# A minibinder against a Hyphomicrobiales response regulator

A proline sits in a loop of the target, just ahead of a strand whose backbone is available for pairing. Beyond it lies a hydrophobic patch with charged residues at the rim. The target is a response regulator transcription factor from Hyphomicrobiales, possibly a single domain of it, and the binder has 91 residues.

Target sequence: MTEGRIVHIIEDDAGVRESLALLLQSAGWTTRLYASAREFLDSEPSGEGCVVSDVRMPGMAGLDLLEEMKKRHIRLPAILMTAYGDVP

Starting binder: MSYSKGVELYQKILLRAIREVMEDWEEEGKDGDEVAREIKEEIKEVFRKNPDRFDELRKNLSIVVFFGEHDIKDAEEFIEEVEEEVEEELQ

Co-folded model of the target and the binder:
């Protein structure tokens, strides 16, 4: 893509992950998909963009991801979301 | 707004949050607290327009924005604070 801005989608459910990718791509955003926070961190993300992550995932949850991004000085803004039916 | 619009509303708010974050990061110099406040106001407006469906919409709508430079609070606490504030405004 000619722009450096990427929406990083972190979602452990493959169906939800693909649905989010299609939604965001249809809105014109370049996306990269990750099944886990560790996979995202291992990609050594840099540059401009944002992170869209499920707030609750097996392993490293969304809040733990934010703390790890802070420790690694990853300055991408993050949007935490819930799946349908997870909100009390 | 009808009952069947909950999924569309969730998608609209998520797309709005992404646009605000991406535009503000690049152009406006806004920080994460300002973006989160703008998203919270969008959520409140949806509930104001649908007061008879508050509990139904509440179950399907929660988006939280955090930036790495801010002190990060527990996302569950932040979501609870937003829901409490919306509920108080609708009384």

Every structure and binding verdict here comes from computation, with no experiment behind it.

That proline is the target's Pro77. The binder starts with its first helix across the patch and its own strand paired with the target's Ala78 and Leu80. All swaps are made in the binder, and each mutant is compared with the baseline, the best design up to that point.

## The paired strand and the first helix

Q: What's the binding verdict on Arg58His + Phe66Met + Glu69Asp?

A: Indifferent: no real change is predicted, and the baseline stays. Met66 keeps phenylalanine's backbone hydrogen bond to the target's Ala78 and its contact with Leu66, and also reaches Leu80. The shorter Asp69 loses the salt bridge to the target's Arg75 and only grazes Lys70. Position 58 lies outside the interface. A gain and a loss may be cancelling.

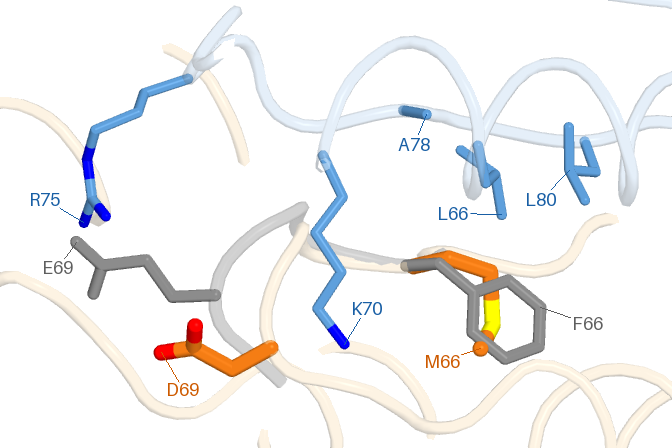
Phe66Met and Glu69Asp near the target's Leu66, Lys70, Arg75, Ala78 and Leu80, with old side chains gray, new ones orange and target residues blue. The close-ups each come from a single predicted structure, whose polar contacts are dashed; the description keeps to bonds found in a majority of the models.

Q: Does the Glu26Gly + Glu83Met mutant lose, keep or gain affinity?

A: Predicted affinity is preserved, so the baseline stands. Glycine gives up the salt bridge and packing that Glu26, in the first helix, had with the target's Arg5. Position 83, in the fourth helix, makes no lasting contact. This ion pair seems dispensable, perhaps because water competes for charges at the rim.

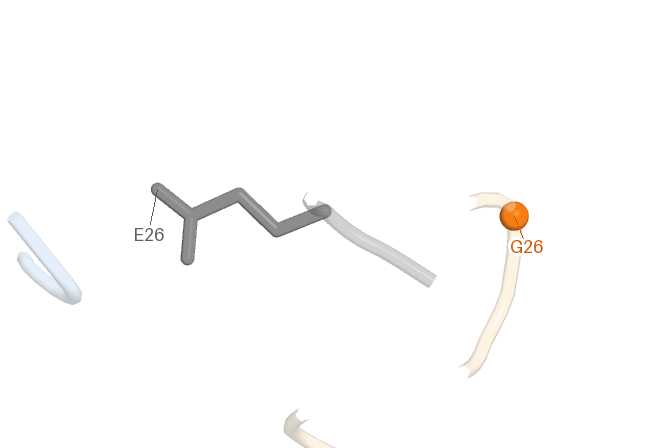
Glu26Gly, with the old binder laid onto the new pose and no target residue near enough to draw.

Q: What does Tyr10Leu + Val64Tyr do to binding?

A: Nothing notable; modelled binding holds steady and neither swap is kept. Leu10, in the first helix, loses tyrosine's hydrogen bond to the backbone of the target's Thr82. On the strand, Tyr64 keeps the backbone pairing with the target's Leu80 and adds side-chain contact there.

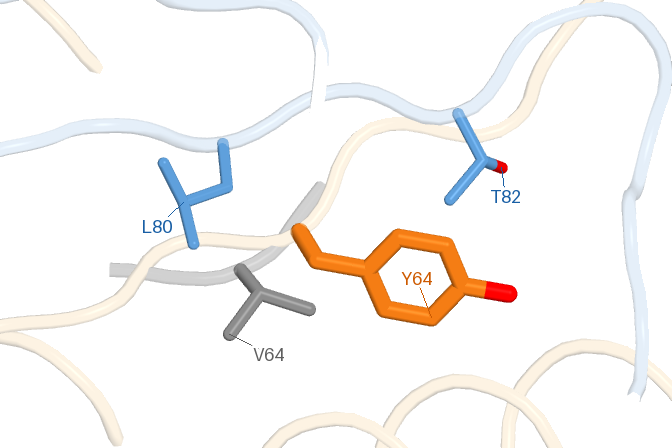
Val64Tyr beside the target's Leu80 and Thr82.

Q: What happens to binding if we go with Leu15Lys + Glu83Leu?

A: It is roughly unchanged in the prediction, and the baseline stays. Leu15 rests against the target's Leu23 and Leu24, whereas Lys15 meets Leu23 and Trp29. Lysine's long hydrocarbon stem may stand in for leucine at the edge of the patch. Nearby, the binder's Ile18 gains the target's Cys50 while Met22 lets go of Trp29. Leu83 stays clear of the target.

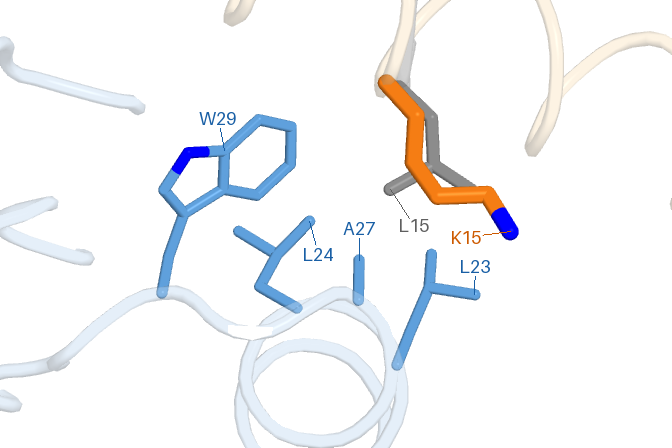
Leu15Lys among the target's Leu23, Leu24, Ala27 and Trp29.

## The loop after the strand and its neighbours

Q: What is the expected binding outcome of Ile72Leu + Glu83Leu?

A: Probably unchanged binding, with no new baseline. Ile72, in the fourth helix, touches the target's Leu63 and Leu66, while the differently branched leucine reaches only Leu63. That lost contact appears to cost little. Position 83 again makes none.

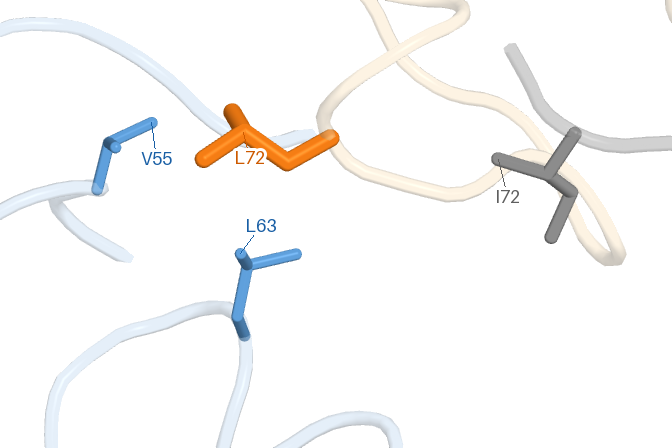
Ile72Leu near the target's Val55 and Leu63, with the old binder laid onto the new pose.

Q: In what direction, if any, would Phe66Met + Glu69Lys + Glu76Ala move binding?

A: Predicted binding stays put, and so does the baseline, although the binder shifts on the target. Met66 again holds the target's Leu66 and Ala78. Reversing the charge at 69 removes the salt bridge to the target's Arg75, and Ala76, in the fourth helix, just brushes its Val87 and Pro88. Another rim ion pair looks optional.

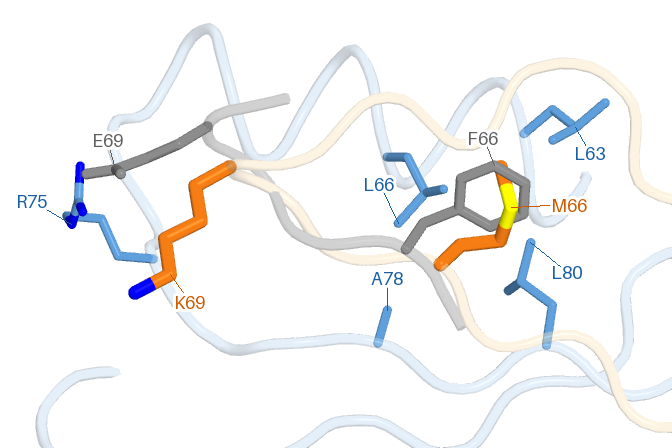
Phe66Met and Glu69Lys near the target's Leu63, Leu66, Arg75, Ala78 and Leu80.

Q: What's the binding verdict on Tyr10Lys + Glu69Asp?

A: Indifferent, by the prediction, so we keep the baseline. Lys10 only skims the target's Thr82 and Tyr84, and Asp69 falls short of its Arg75. The binder's Ser62 picks up a hydrogen bond to the target's Thr82, which may offset the one tyrosine made.

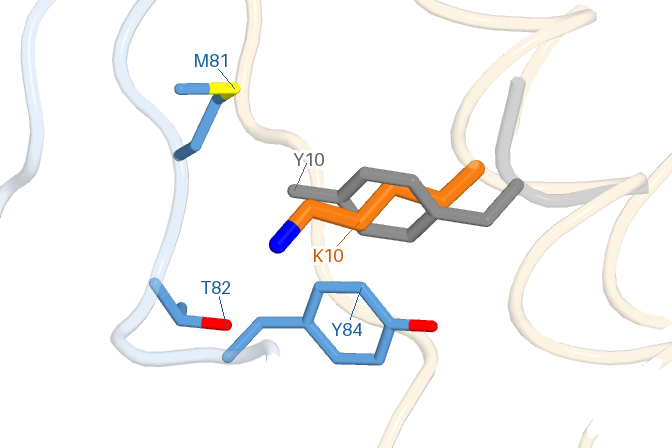
Tyr10Lys beside the target's Met81, Thr82 and Tyr84.

Q: Does the Ile18Met + Arg19Lys + Asp71Trp mutant lose, keep or gain affinity?

A: Predicted affinity is lost, and the swaps are dropped. The mutant cannot be placed reliably, so we have only the old contacts to reason from. Ile18 nestles among the target's Val7, Leu24, Trp29, Val52 and Ile79. Arg19 grazes the target's Trp29, and the loop residue Asp71 pairs with its Lys70. Trading a compact, branched side chain for flexible methionine at the heart of the patch is a plausible cause, but so is the bulky tryptophan.

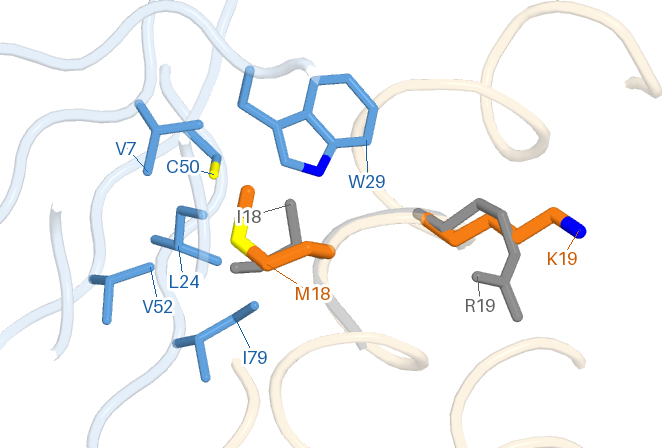
Ile18Met and Arg19Lys by the target's Val7, Leu24, Trp29, Cys50, Val52 and Ile79.

## Around the target's Pro77

Q: What does Trp25Tyr + Glu69Asp do to binding?

A: It strengthens predicted binding, and this mutant becomes the baseline. Tyr25, in the first helix, lies against the target's Pro77 as tryptophan did; aromatic rings make good partners for proline. The binder's Glu26 now reaches that proline too, though it also nears the like charge of the target's Glu48. This time Asp69 keeps the salt bridge to the target's Arg75. The smaller ring may let the helix settle closer, but neither swap is tested alone.

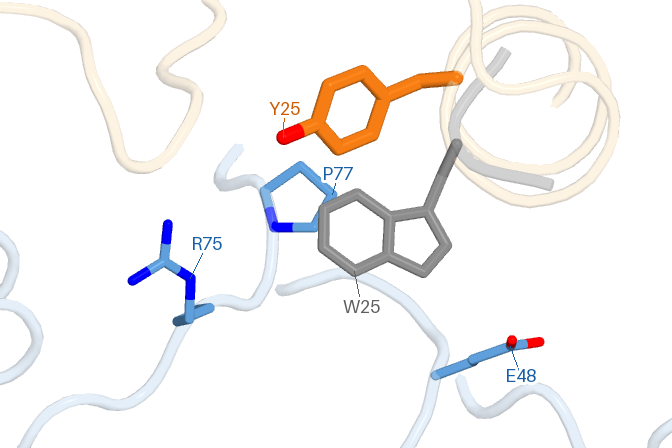
Trp25Tyr near the target's Glu48, Arg75 and Pro77.

Q: What happens to binding if we go with Gly6Val + Val64Tyr + Gly68Pro?

A: It improves in the model, and all three swaps enter the baseline. Gly68 hardly reaches the target's Lys70, whereas Pro68 fits against its Arg75 and Leu76 and may also stiffen the binder's loop. Tyr64 again adds side-chain contact with the target's Leu80. Val6 has no partner on the target, though replacing glycine could steady the first helix. The credit cannot be divided.

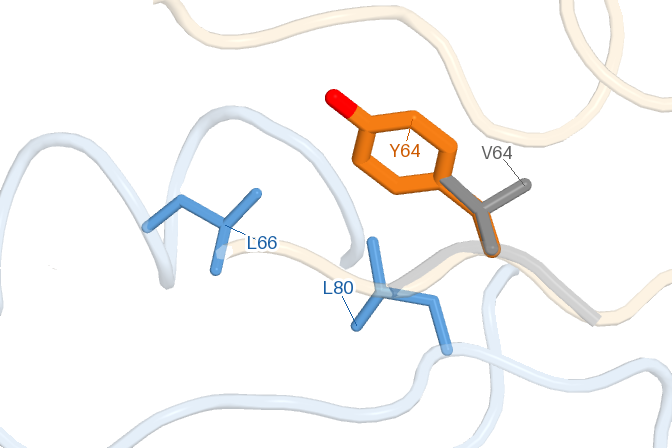
Val64Tyr beside the target's Leu66 and Leu80.

Q: What is the expected binding outcome of Tyr3Lys + Val21Ile + Tyr64Asn?

A: Probably improved binding, and this is the new baseline. Ile21 keeps valine's contacts with the target's Pro77 and Ile79 and extends to Cys50. Along the same helix, Leu14 gains the target's Val52 and Ile79, and Ile18 gains Cys50, suggesting a snugger fit. Asn64 gives up side-chain packing but retains the backbone bond to the target's Leu80, so the ring is evidently not required. Lys3 makes no lasting contact at this stage.

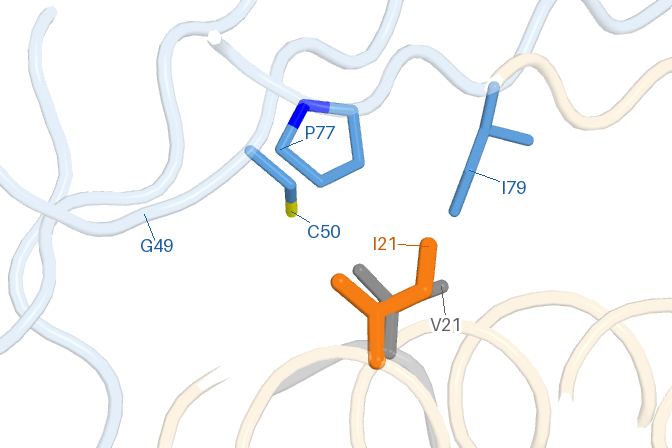
Val21Ile among the target's Gly49, Cys50, Pro77 and Ile79.

Q: In what direction, if any, would Ala17Phe + Tyr25Ile + Pro68Met move binding?

A: Sharply downward in the prediction, so the baseline stays. No trustworthy pose emerges. In the baseline, Tyr25 and Pro68 both touch the target's Pro77, with Pro68 also against Arg75 and Leu76, while Ala17 in the first helix sits just within reach of Ile79. Losing both rings could loosen the hold on that loop, and phenylalanine may be too large for alanine's place.

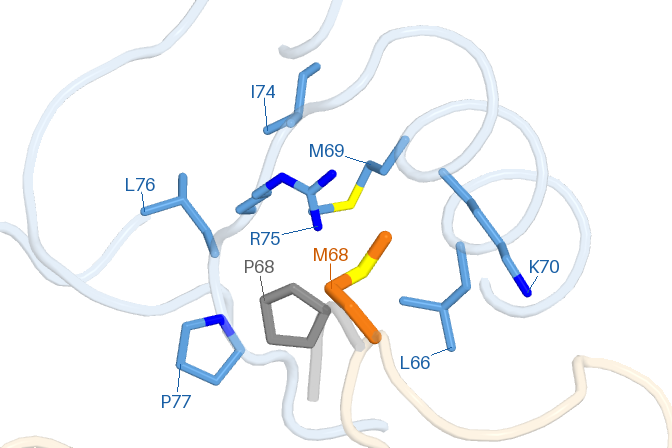
Pro68Met near the target's Leu66, Lys70, Arg75, Leu76 and Pro77.

Q: What's the binding verdict on Ala17Leu + Phe67Gln + Glu76Asp?

A: Unfavorable: much weaker predicted binding, and nothing is kept. Leu17 still only grazes the target's Ile79. Gln67 touches the target's Pro77, but with a polar amide in place of an aromatic face, and Asp76 loses glutamate's contact with its Leu63. The binder's Tyr10 and Met22 slip off the target's Tyr84 and Val7, respectively, suggesting a displaced helix. Glu26 regains its salt bridge to the target's Arg5 and moves away from Glu48, without rescuing the mutant.

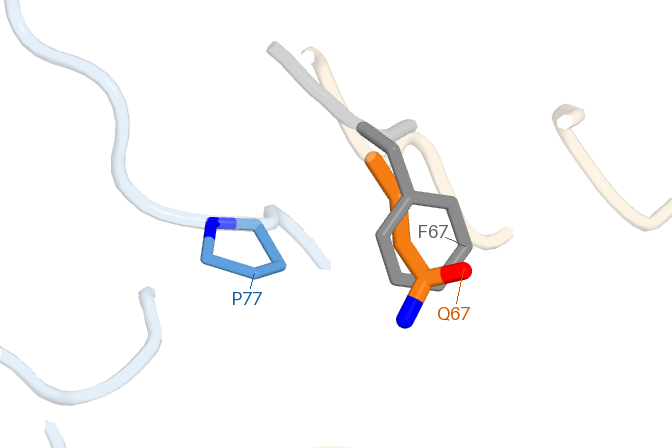
Phe67Gln beside the target's Pro77.

## Along the first helix

Q: Does the Leu14Tyr + Phe67Ile mutant lose, keep or gain affinity?

A: It loses a great deal of predicted affinity, and the baseline stands. Leu14 lies against the target's Val52 and Ile79, whereas the larger, more polar tyrosine meets Met81 instead. The binder's Tyr10 loses that methionine and its hydrogen bond to the target's Thr82, as though crowded out. Ile67 scarcely reaches the target's Pro77, and Ile72 loses the target's Glu67. Either swap could be responsible.

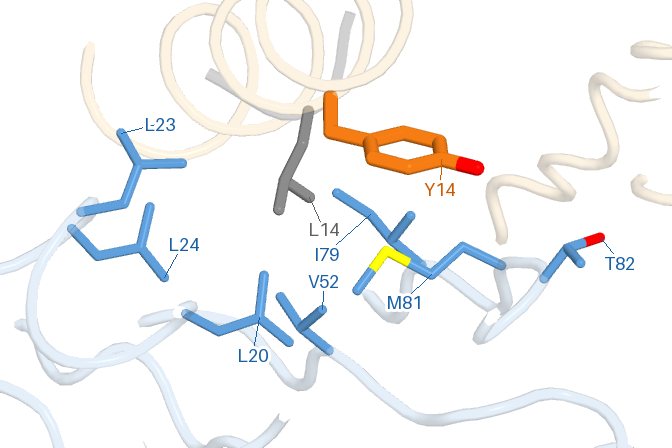
Leu14Tyr amid the target's Leu20, Leu23, Leu24, Val52, Ile79, Met81 and Thr82.

Q: What does Tyr10Phe + Leu14Met + Phe67Lys do to binding?

A: It greatly weakens predicted binding, leaving no dependable pose, and the swaps are discarded. Phe10 lacks the hydroxyl that bonds to the target's Thr82. Met14 changes the shape presented to the target's Val52 and Ile79, and Lys67 replaces the ring beside its Pro77 with a charged chain. Earlier mutants tolerate losing Tyr10, so suspicion falls more on positions 14 and 67.

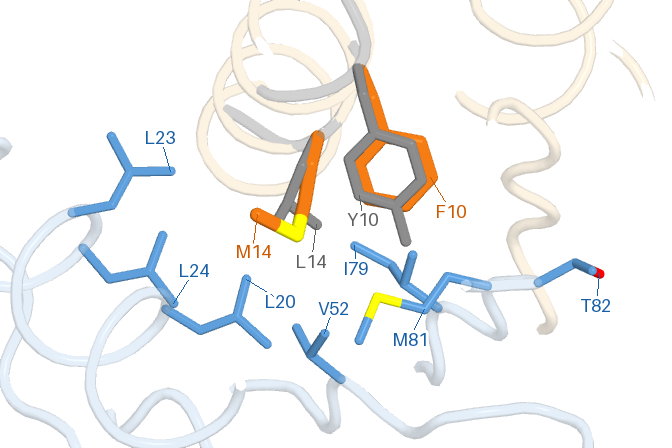
Leu14Met and Tyr10Phe near the target's Leu23, Val52, Ile79, Met81 and Thr82.

Q: What happens to binding if we go with Ile13Tyr + Glu26Gln?

A: Modelled binding gets weaker, so the baseline stays. Gln26 keeps the hydrogen bond to the backbone of the target's Gly49 and removes the like-charge pairing with Glu48, but loses contact with Arg5. The binder's Ile21 also leaves the target's Cys50, while position 13 stays off the interface. Since glycine at 26 is tolerated in the starting design, these contacts do not clearly explain the drop.

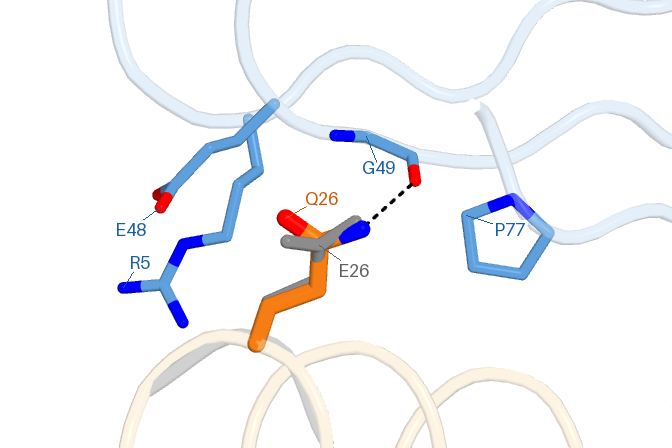
Glu26Gln among the target's Arg5, Glu48, Gly49 and Pro77.

Q: What is the expected binding outcome of Val7Leu + Leu61Ala?

A: Probably improved binding, and both swaps join the baseline. The binder's Val7 has no lasting contact, but the longer leucine reaches the target's Tyr84 and Val87. Ala61, in the loop before the strand, gives up a faint touch on the target's Thr82. Tyr10 and Leu14 lose the target's Met81 and Val52, respectively. The new hydrophobic contact may outweigh those losses, although Leu7 is not tested alone.

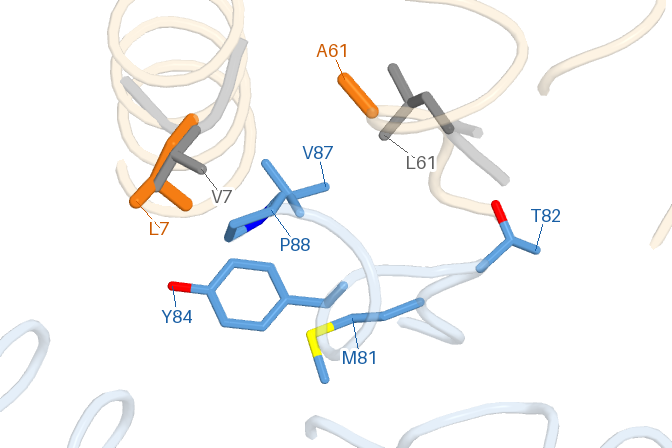
Val7Leu and Leu61Ala near the target's Met81, Thr82, Tyr84, Val87 and Pro88.

## What the target wants

That last mutant is the best design overall, with a confidently modelled interface and far better predicted binding than the start. It carries Tyr3Lys + Gly6Val + Val7Leu + Val21Ile + Trp25Tyr + Leu61Ala + Val64Asn + Gly68Pro + Glu69Asp.

Final binder: MSKSKVLELYQKILLRAIREIMEDYEEEGKDGDEVAREIKEEIKEVFRKNPDRFDELRKNASINVFFPDHDIKDAEEFIEEVEEEVEEELQ

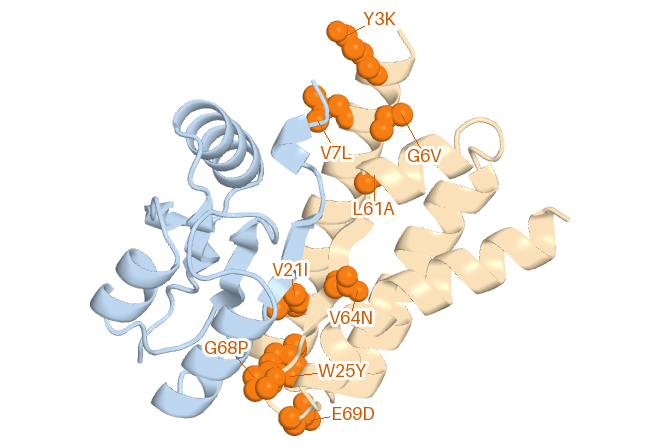
The final complex, with the target pale blue, the binder pale orange and side chains that differ from the start as orange spheres.

The predictions favor a helix with well-fitted hydrophobic side chains. The binder's Leu14, Ile18, Ile21 and Met22 cover the patch formed by the target's Val7, Leu24, Trp29, Cys50, Ile79 and Met81. Leu7 and Tyr10 extend that cover to the target's Tyr84 and Val87.

They also favor rings around the target's Pro77, supplied by the binder's Tyr25, Phe67 and Pro68. Alongside, binder positions 62, 64 and 66 pair through their backbones with the target's Thr82, Leu80 and Ala78. Side chains have some freedom here: valine, tyrosine or asparagine at 64, and phenylalanine or methionine at 66. Rim salt bridges seem to matter less than this close fit.

The changes to avoid are replacing Phe67, Leu14 or Ile18, enlarging Ala17, and removing the rings at 25 and 68 together. Every mutant that makes one of these changes is predicted to bind worse, although each carries other swaps that may share the blame.